Client: What surface of the target does this nanobody cover?

Consultant: It covers a largely hydrophobic patch, edged with charged residues, formed by helices and an adjoining loop of a CheY or CheY-like receiver domain from Pseudomonadota. The structures and binding effects all come from model predictions, so experiments might tell a different story.

Client: Here is the target: MASPAKALNGLRILVVEDNFLAAEVIRVVLEDNGYTVVGPVGRVDDGVRLAEAEALDGAVLDVNLNGDRCFPIAETLRGRGVPFMFLTGYDSSSIPAELRDTQRLGKPILEQQLIDAIGDLLAG

And here is the starting nanobody: QVQLQESGGGLVQAGSSLRLACAATGSISSLNRMGWYRQAPGKQRGMVAIIRSNGITQYADSVKGRFTISRDNAKNTVYLQMNSLKPEDTATYYCHAVRILKIGRLVEAWEYWGQGTQVTVSS

In silico complex, binder last:
């Protein structure tokens, strides 16, 4: 716990989202609120690579990544103790039972909802 | 509405340079991101280079060290300097821009595309 102020300002949030415009919205919202964005990336394999390699404080994962599911990324993050939340379109029934308590947020993204959700995620 | 117009394309020999320009209606300083994409016949459109409003640039691996993106706010124009051109750089090059708008609590992204300019690199 002797870590410098980097952990309090510029906390590092992985963003995995395959829709380019949605990814840009998430990045701008997070950066405007003092976070450092890792990514965005849109593919599961890129997301797993970043989830394994990067220093992360949290993550925002779109469940559907161009037909693939984000769950391998979520499992990697869980193994590292990095908190994460899901962005969902409309189908939460596809989420595995062990991940069903994961915080989720529907699209379209409202700025304050995302920031509140991230704050809750990181506080816990 | 932002409108984007590309210029500077043409036919050149391998090893040559070209400079593409993208002129915008309205101030480019109000755009969060501008960039260049390219599409060769039978291929998907792919990112070549982007420049963000804070000056940060990003390049496709295939063009790093050869291409440079820049902006000139006085001319309301974004440029792509293309050096050491290769036949595989042959494509239609498209200017692209993104504006982020905050409307009440909603944040929206709007994108704009130019019509494209052809770059052909002969061996």
């Amino acid at each position: 716990m002797a870590s410098p102020a980097k952990a309090l300002n510029g906390l590092r949030i992985l963003v995995v989202e395959d829709n380019f415009l949605a990814a840009e919205v998430i990045r701008v919202v997070l950066e405007d609120n003092g976070y450092t964005v890792v990514g965005p990336v849109g593919r599961v394999d890129d997301g797993v690579r970043l989830a394994e390699a990067e220093a992360l404080d949290g993550a925002v994962l779109d469940v559907n990544l161009n037909g693939d599911r984000c769950f391998p990324i979520a499992e990697t993050l869980r193994g590292r103790g990095v908190p994460f939340m899901f962005l969902t379109g409309y189908d939460s029934s596809s989420i595995p039972a062990e991940l069903r308590d994961t915080q989720r947020l529907g699209k379209p993204i409202l700025e304050q909802q995302l920031i509140d959700a991230i704050g809750d995620l990181l506080a816990g | 509405q932002v409108q984007l117009q590309e210029s500077g394309g043409g036919l050149v020999q391998a090893g040559s340079s070209l400079r593409l320009a993208c002129a915008a209606t309205g101030s480019i300083s109000s755009l969060n991101r501008m960039g260049w994409y390219r599409q060769a016949p039978g291929k998907q459109r792919g990112m070549v280079a982007i420049i963000r409003s804070n000056g940060i640039t990003q390049y496709a691996d295939s063009v790093k060290g050869r291409f440079t993106i820049s902006r000139d706010n006085a001319k309301n124009t974004v440029y792509l300097q293309m050096n050491s051109l290769k036949p595989e750089d042959t494509a239609t090059y498209y200017c692209h821009a993104v504006r982020i708008l905050k409307i009440g609590r909603l944040v929206e992204a709007w994108e704009y595309w130019g019509q494209g300019t052809q770059v052909t690199v002969s061996s």

Consultant: Positions are numbered sequentially along each chain, without an antibody numbering scheme. Every substitution is in the binder, and each trial is compared with the working design, the best one up to that point.

Client: What does V107T, in CDR3, do?

Consultant: It is predicted to be very harmful. V107 rests against the target's V25, V29 and E111, while the threonine variant has no reliable pose. Threonine has nearly the shape of valine, so the likely problem is a hydroxyl in a hydrophobic spot.

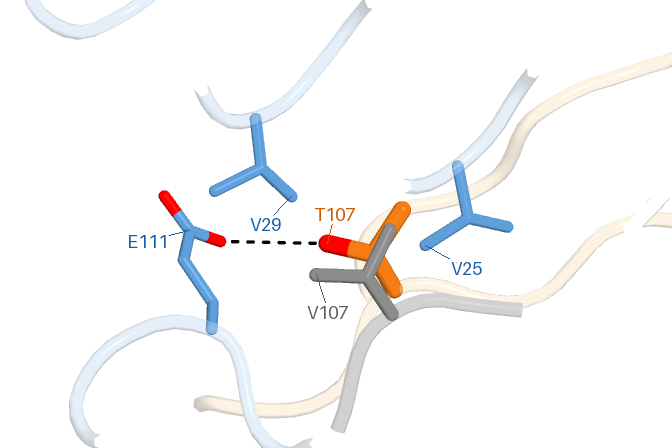
V107T beside the target's V25, V29 and E111, with the old side chain in gray, the new one in orange and target residues in blue. Only one of the repeated predictions is pictured each time, with dashes for its possible hydrogen bonds; some don't hold up in repeat predictions, and the text doesn't count them.

Client: And V107R at the same position?

Consultant: The predicted effect is strongly negative, and the binder cannot be placed with confidence. Arginine might pair with the target's E111, but it probably makes a poor replacement for a compact side chain lying against V25 and V29.

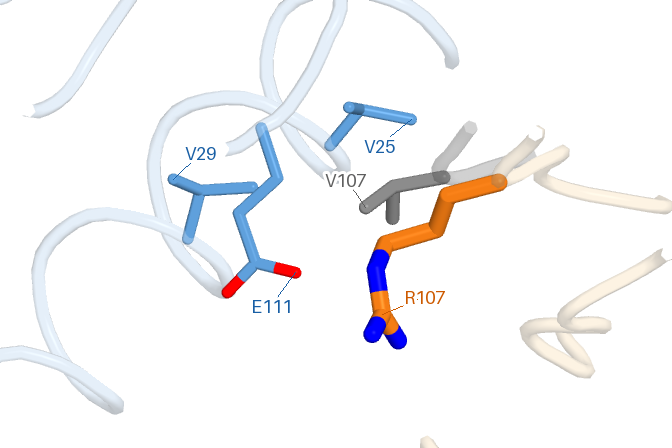
V107R laid onto the earlier design's pose, with the target's V25, V29 and E111.

Client: How does K102R, also in CDR3, fare?

Consultant: It is predicted to improve binding greatly and enters the working design. Lysine forms salt bridges with the target's D32 and E111, and arginine keeps them, though the packing against E111 goes. Its broad guanidinium group may span the carboxylates with better hydrogen-bond geometry.

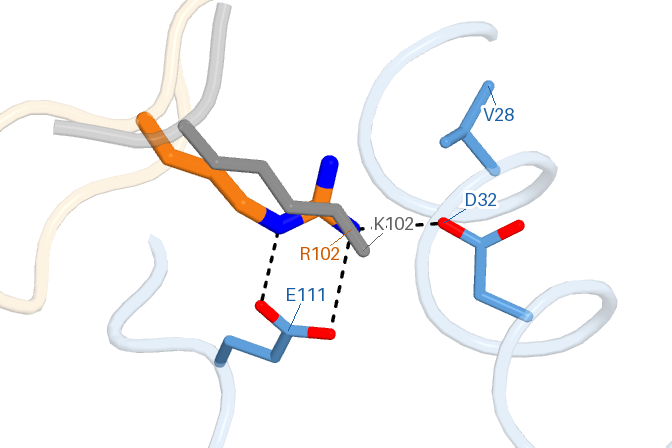
K102R with the target's V28, D32 and E111.

Client: What about I100L, nearby in that loop?

Consultant: That variant is predicted to bind far worse. I100 lies against the target's V28, and with leucine there is no dependable pose. These side chains are isomers that branch at different carbons, which suggests that shape matters here as well as hydrophobicity.

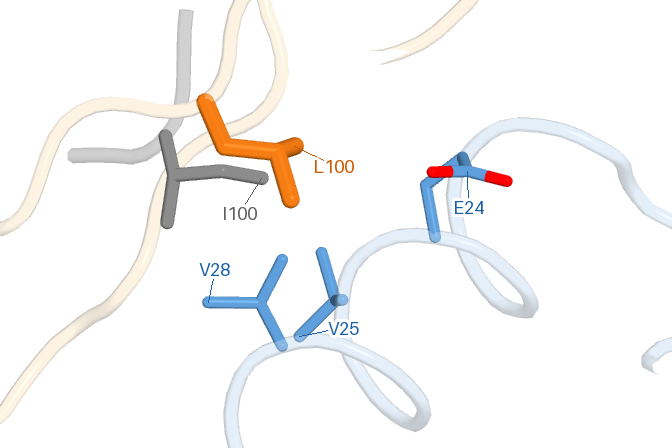
I100L with the target's E24, V25 and V28.

Client: What happens with R105I in CDR3?

Consultant: It is predicted to impair binding. The backbone of R105 hydrogen-bonds to the backbone of the target's E111. Isoleucine loses that bond and leans on the target's L110 instead, apparently a poor trade. Branching so close to the main chain may restrict the loop's shape.

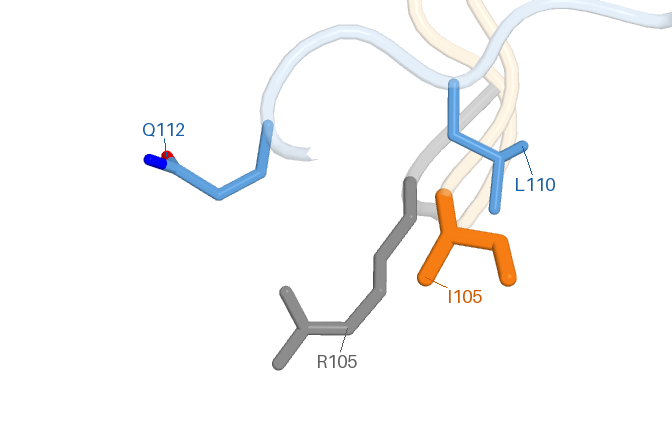
R105I with the target's L110 and Q112.

Client: Back at position 102, how does R102N compare?

Consultant: It is predicted to destabilize the complex severely, and no convincing pose emerges. Asparagine is short and neutral, so it cannot reproduce arginine's salt bridges to the target's D32 and E111. The site seems to need both reach and positive charge.

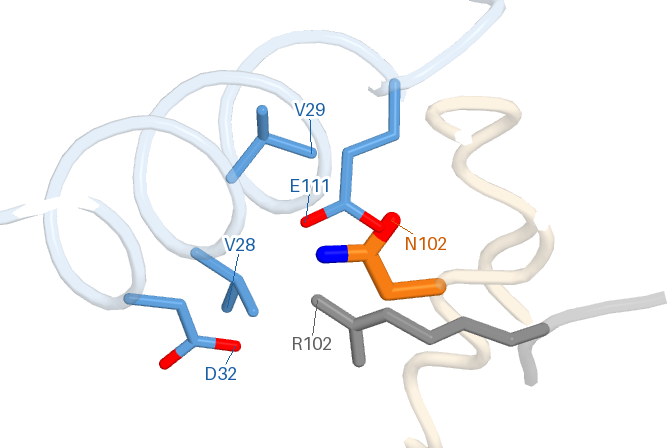
R102N laid onto the earlier design's pose, with the target's V28, V29, D32 and E111.

Client: And R105G?

Consultant: The predicted effect is positive, so G105 joins R102 in the working design. The backbone hydrogen bond with the target's E111 survives without any side chain. Glycine allows backbone angles that are difficult for other residues, and may let the loop make this bond with less strain.

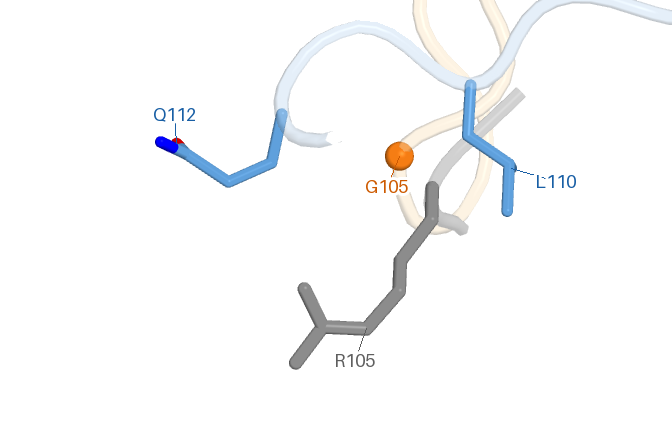
R105G with the target's L110 and Q112.

Client: What does I103T do in the same loop?

Consultant: It is predicted to be harmless but brings no real gain, so I103 stays. Neither residue touches the target consistently, which probably explains the tolerance. The binder's L106 picks up a contact with the target's P108, to no evident benefit.

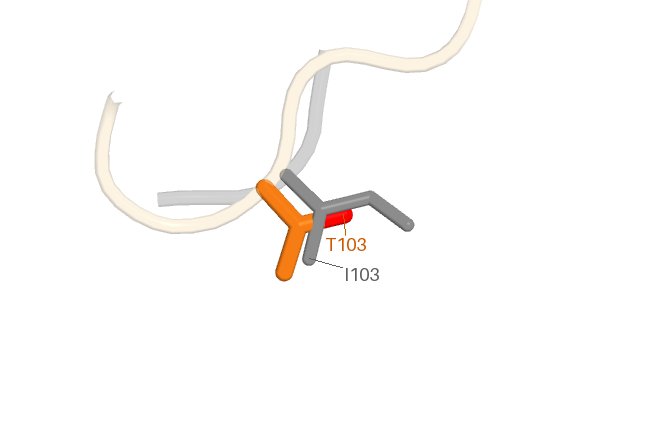
I103T, with no target residue close enough to be drawn.

Client: Over in CDR1, what about R33F?

Consultant: Binding is predicted to be much worse. R33 lies against the target's F20 and forms a salt bridge with E24. Phenylalanine touches F20, L21 and E24 but cannot pair with the charge. The binder's H96 and V98 also come off F20, while V98 shifts to L21 and I100 meets E24. The new packing apparently cannot repay the lost salt bridge and the disruption around F20.

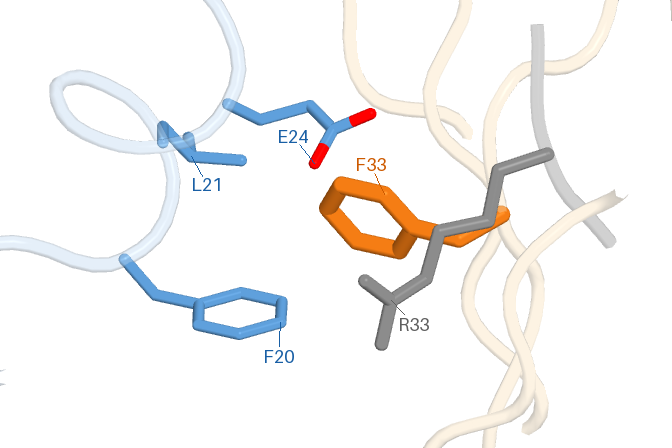
R33F with the target's F20, L21 and E24.

Client: How does L106P in CDR3 turn out?

Consultant: This substitution is predicted to be highly harmful. Leucine rests on the target's L110, and proline reaches P108 as well. The binder's V107 gains a backbone hydrogen bond with the target's I109, and R33 and R102 add packing on their acidic partners. However, G105 loses its backbone bond to the target's E111, and V107 leaves V29. The rigid ring probably reshapes the loop at the expense of more valuable contacts.

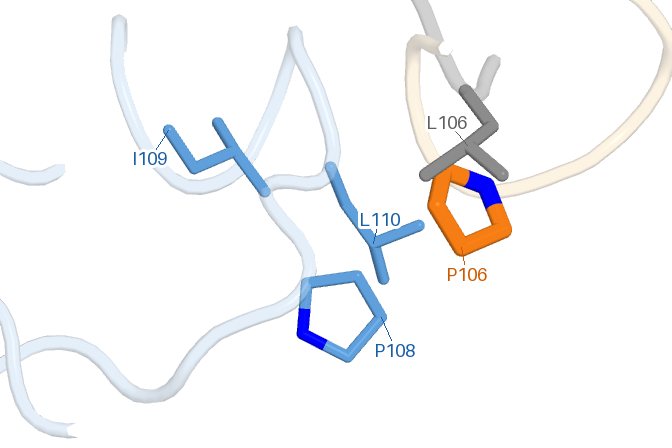
L106P with the target's P108, I109 and L110.

Client: What is the outcome for R52H in CDR2?

Consultant: It is predicted to destabilize the complex. R52 forms a salt bridge with the target's E24 and lies along R27, despite their like charges. Histidine, shorter and mostly neutral, loses the bridge and only grazes R27, which now has the binder's positively charged R33 close by. The lost bridge is the likeliest cost.

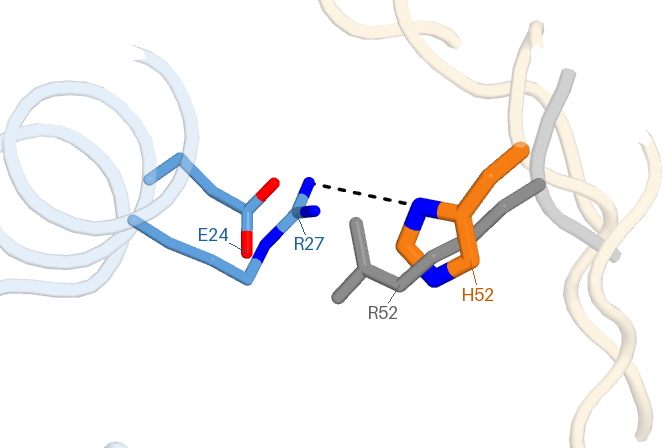
R52H with the target's E24 and R27.

Client: And T57L, further along CDR2?

Consultant: The predicted effect is neutral, and T57 remains. Neither threonine nor leucine makes lasting contact with the target, so the extra hydrophobic surface seems to have nothing to bury against.

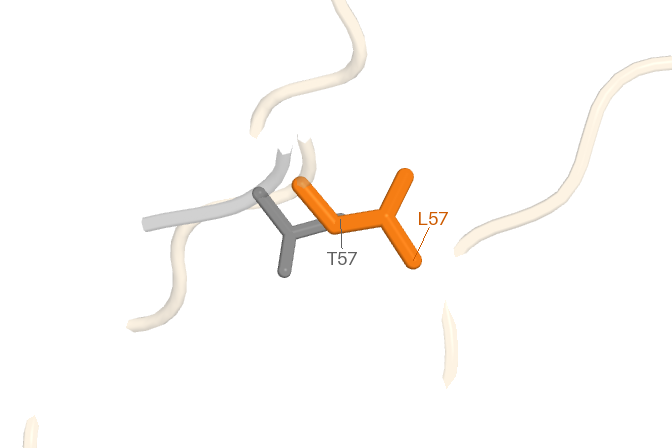
T57L, with no target residue close enough to be drawn.

Client: What about H96N, at the base of CDR3?

Consultant: The variant is predicted to bind worse. The histidine ring sits against the target's F20, which the smaller asparagine hardly reaches. The binder's own E111 now meets F20, and L106 meets the target's P108, but these additions do not appear to replace the ring contact.

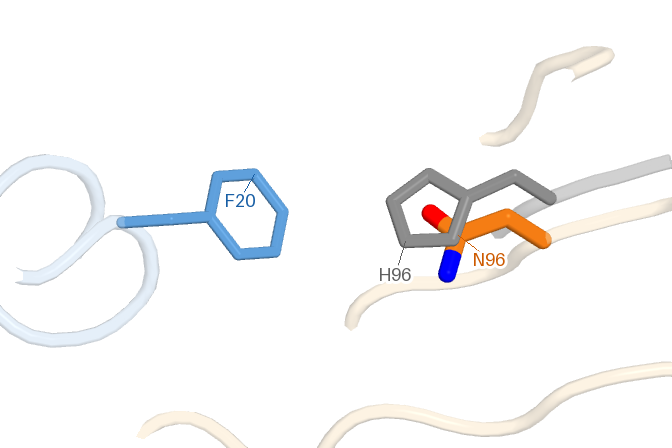
H96N with the target's F20.

Client: How does R99L in CDR3 compare?

Consultant: It is predicted to leave binding essentially unchanged and is not carried forward. Neither side chain engages the target steadily, so this positive charge looks dispensable. The binder's L106 again touches the target's P108 without a clear gain.

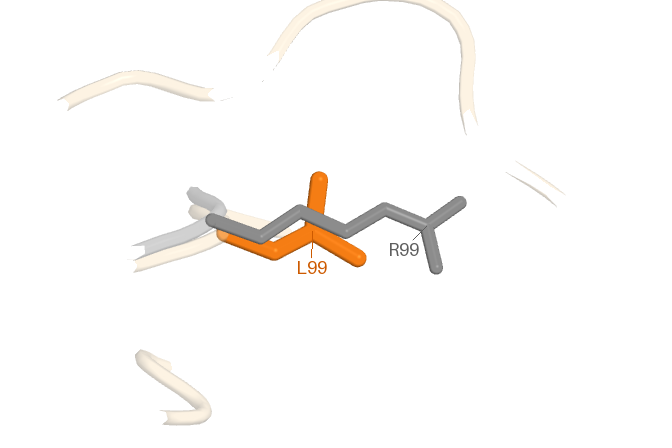
R99L, with no target residue close enough to be drawn.

Client: Returning to CDR2, what does R52Y do?

Consultant: It is predicted to impair binding. Tyrosine keeps the packing against the target's R27 and removes the like-charge pairing, and the binder's R33 adds packing on E24. Yet position 52 loses its salt bridge to E24, as it does with histidine, which suggests that the bridge outweighs any repulsion from R27.

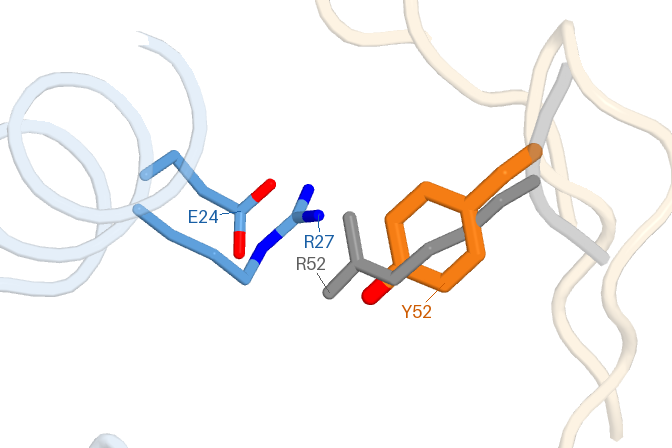
R52Y with the target's E24 and R27.

Client: And I100K in CDR3?

Consultant: The predicted effect is heavily negative, with no trustworthy pose. A flexible, charged side chain replaces the isoleucine that covers the target's V28. Since leucine also fares badly, the loss of isoleucine's particular fit may matter as much as the charge.

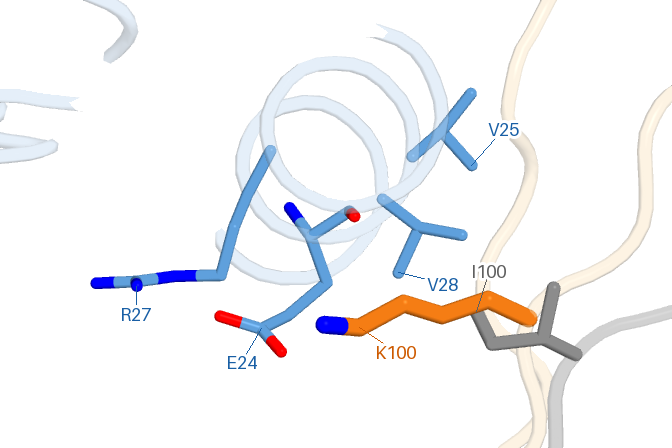
I100K laid onto the earlier design's pose, with the target's E24, V25, R27 and V28.

Client: What happens with A109L in that loop?

Consultant: It is predicted to destabilize the complex greatly. The alanine methyl group sits against the target's L21, and the leucine variant's placement is uncertain. There is probably too little room for a larger side chain, even a hydrophobic one.

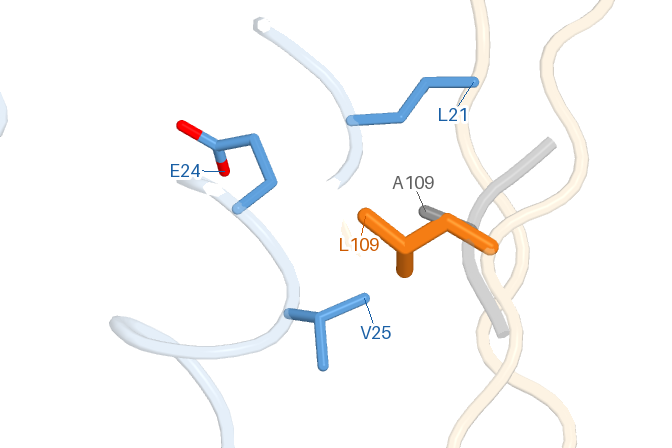
A109L with the target's L21, E24 and V25.

Client: How does V107K fare?

Consultant: Lysine is predicted to bind far worse, again without a reliable pose. Like threonine and arginine, it brings a polar group to where valine meets the target's V25, V29 and E111. Together, these variants suggest that the spot needs a nonpolar side chain, despite the acid beside it.

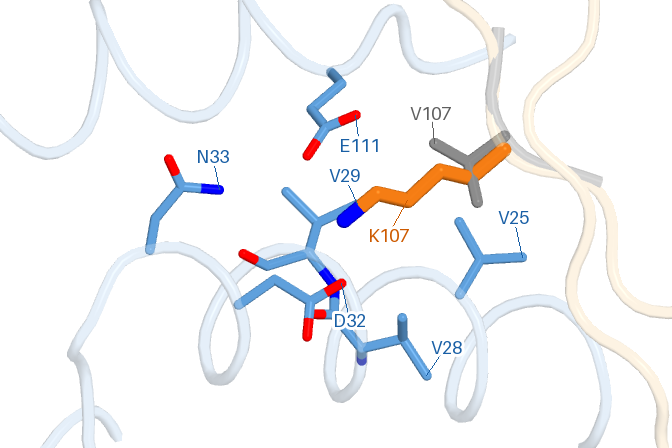
V107K laid onto the earlier design's pose, with the target's V25, V28, V29, D32, N33 and E111.

Client: Which design comes out best overall?

Consultant: The one carrying K102R and R105G. It is predicted to bind far better than the starting nanobody, although confidence in its modelled interface is only moderate. Its sequence is: QVQLQESGGGLVQAGSSLRLACAATGSISSLNRMGWYRQAPGKQRGMVAIIRSNGITQYADSVKGRFTISRDNAKNTVYLQMNSLKPEDTATYYCHAVRILRIGGLVEAWEYWGQGTQVTVSS

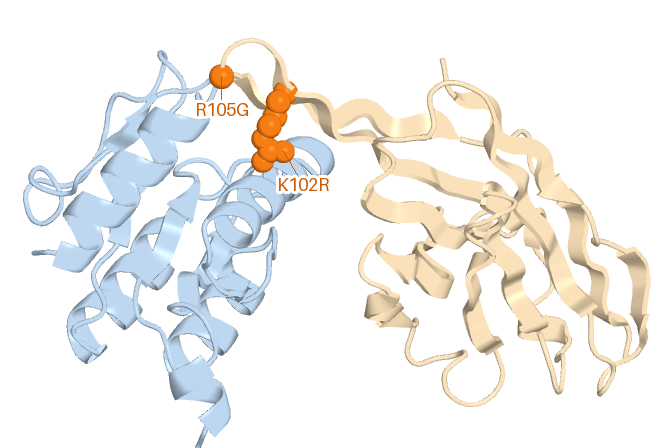
The whole final complex, with the target in pale blue, the binder in pale orange and the side chains that differ from the start as orange spheres.

Client: So what does this target want from a binder?

Consultant: The predictions favor closely fitted nonpolar side chains over its hydrophobic patch: the binder's V107 on the target's V25 and V29, I100 on V28, and a small A109 on L21. They also favor the H96 ring against the target's F20, and leucine over proline at 106, next to the target's L110. The binder's V98 and E111 touch F20 and L21 respectively, but no trial tests them.

Around that patch, the predictions favor long, positive side chains facing the acids: R33 and R52 toward the target's E24, and arginine over lysine at 102 toward the target's D32 and E111. At 105 they favor glycine, which keeps the backbone hydrogen bond to the target's E111.

They argue against polar or charged groups at 107, a different shape at 100, bulk at 109, and any substitution that gives up a salt bridge or that backbone bond in exchange for packing. Binder positions 57, 99 and 103, which lack steady contact with the target, are predicted to accept the substitutions tried but gain nothing from them.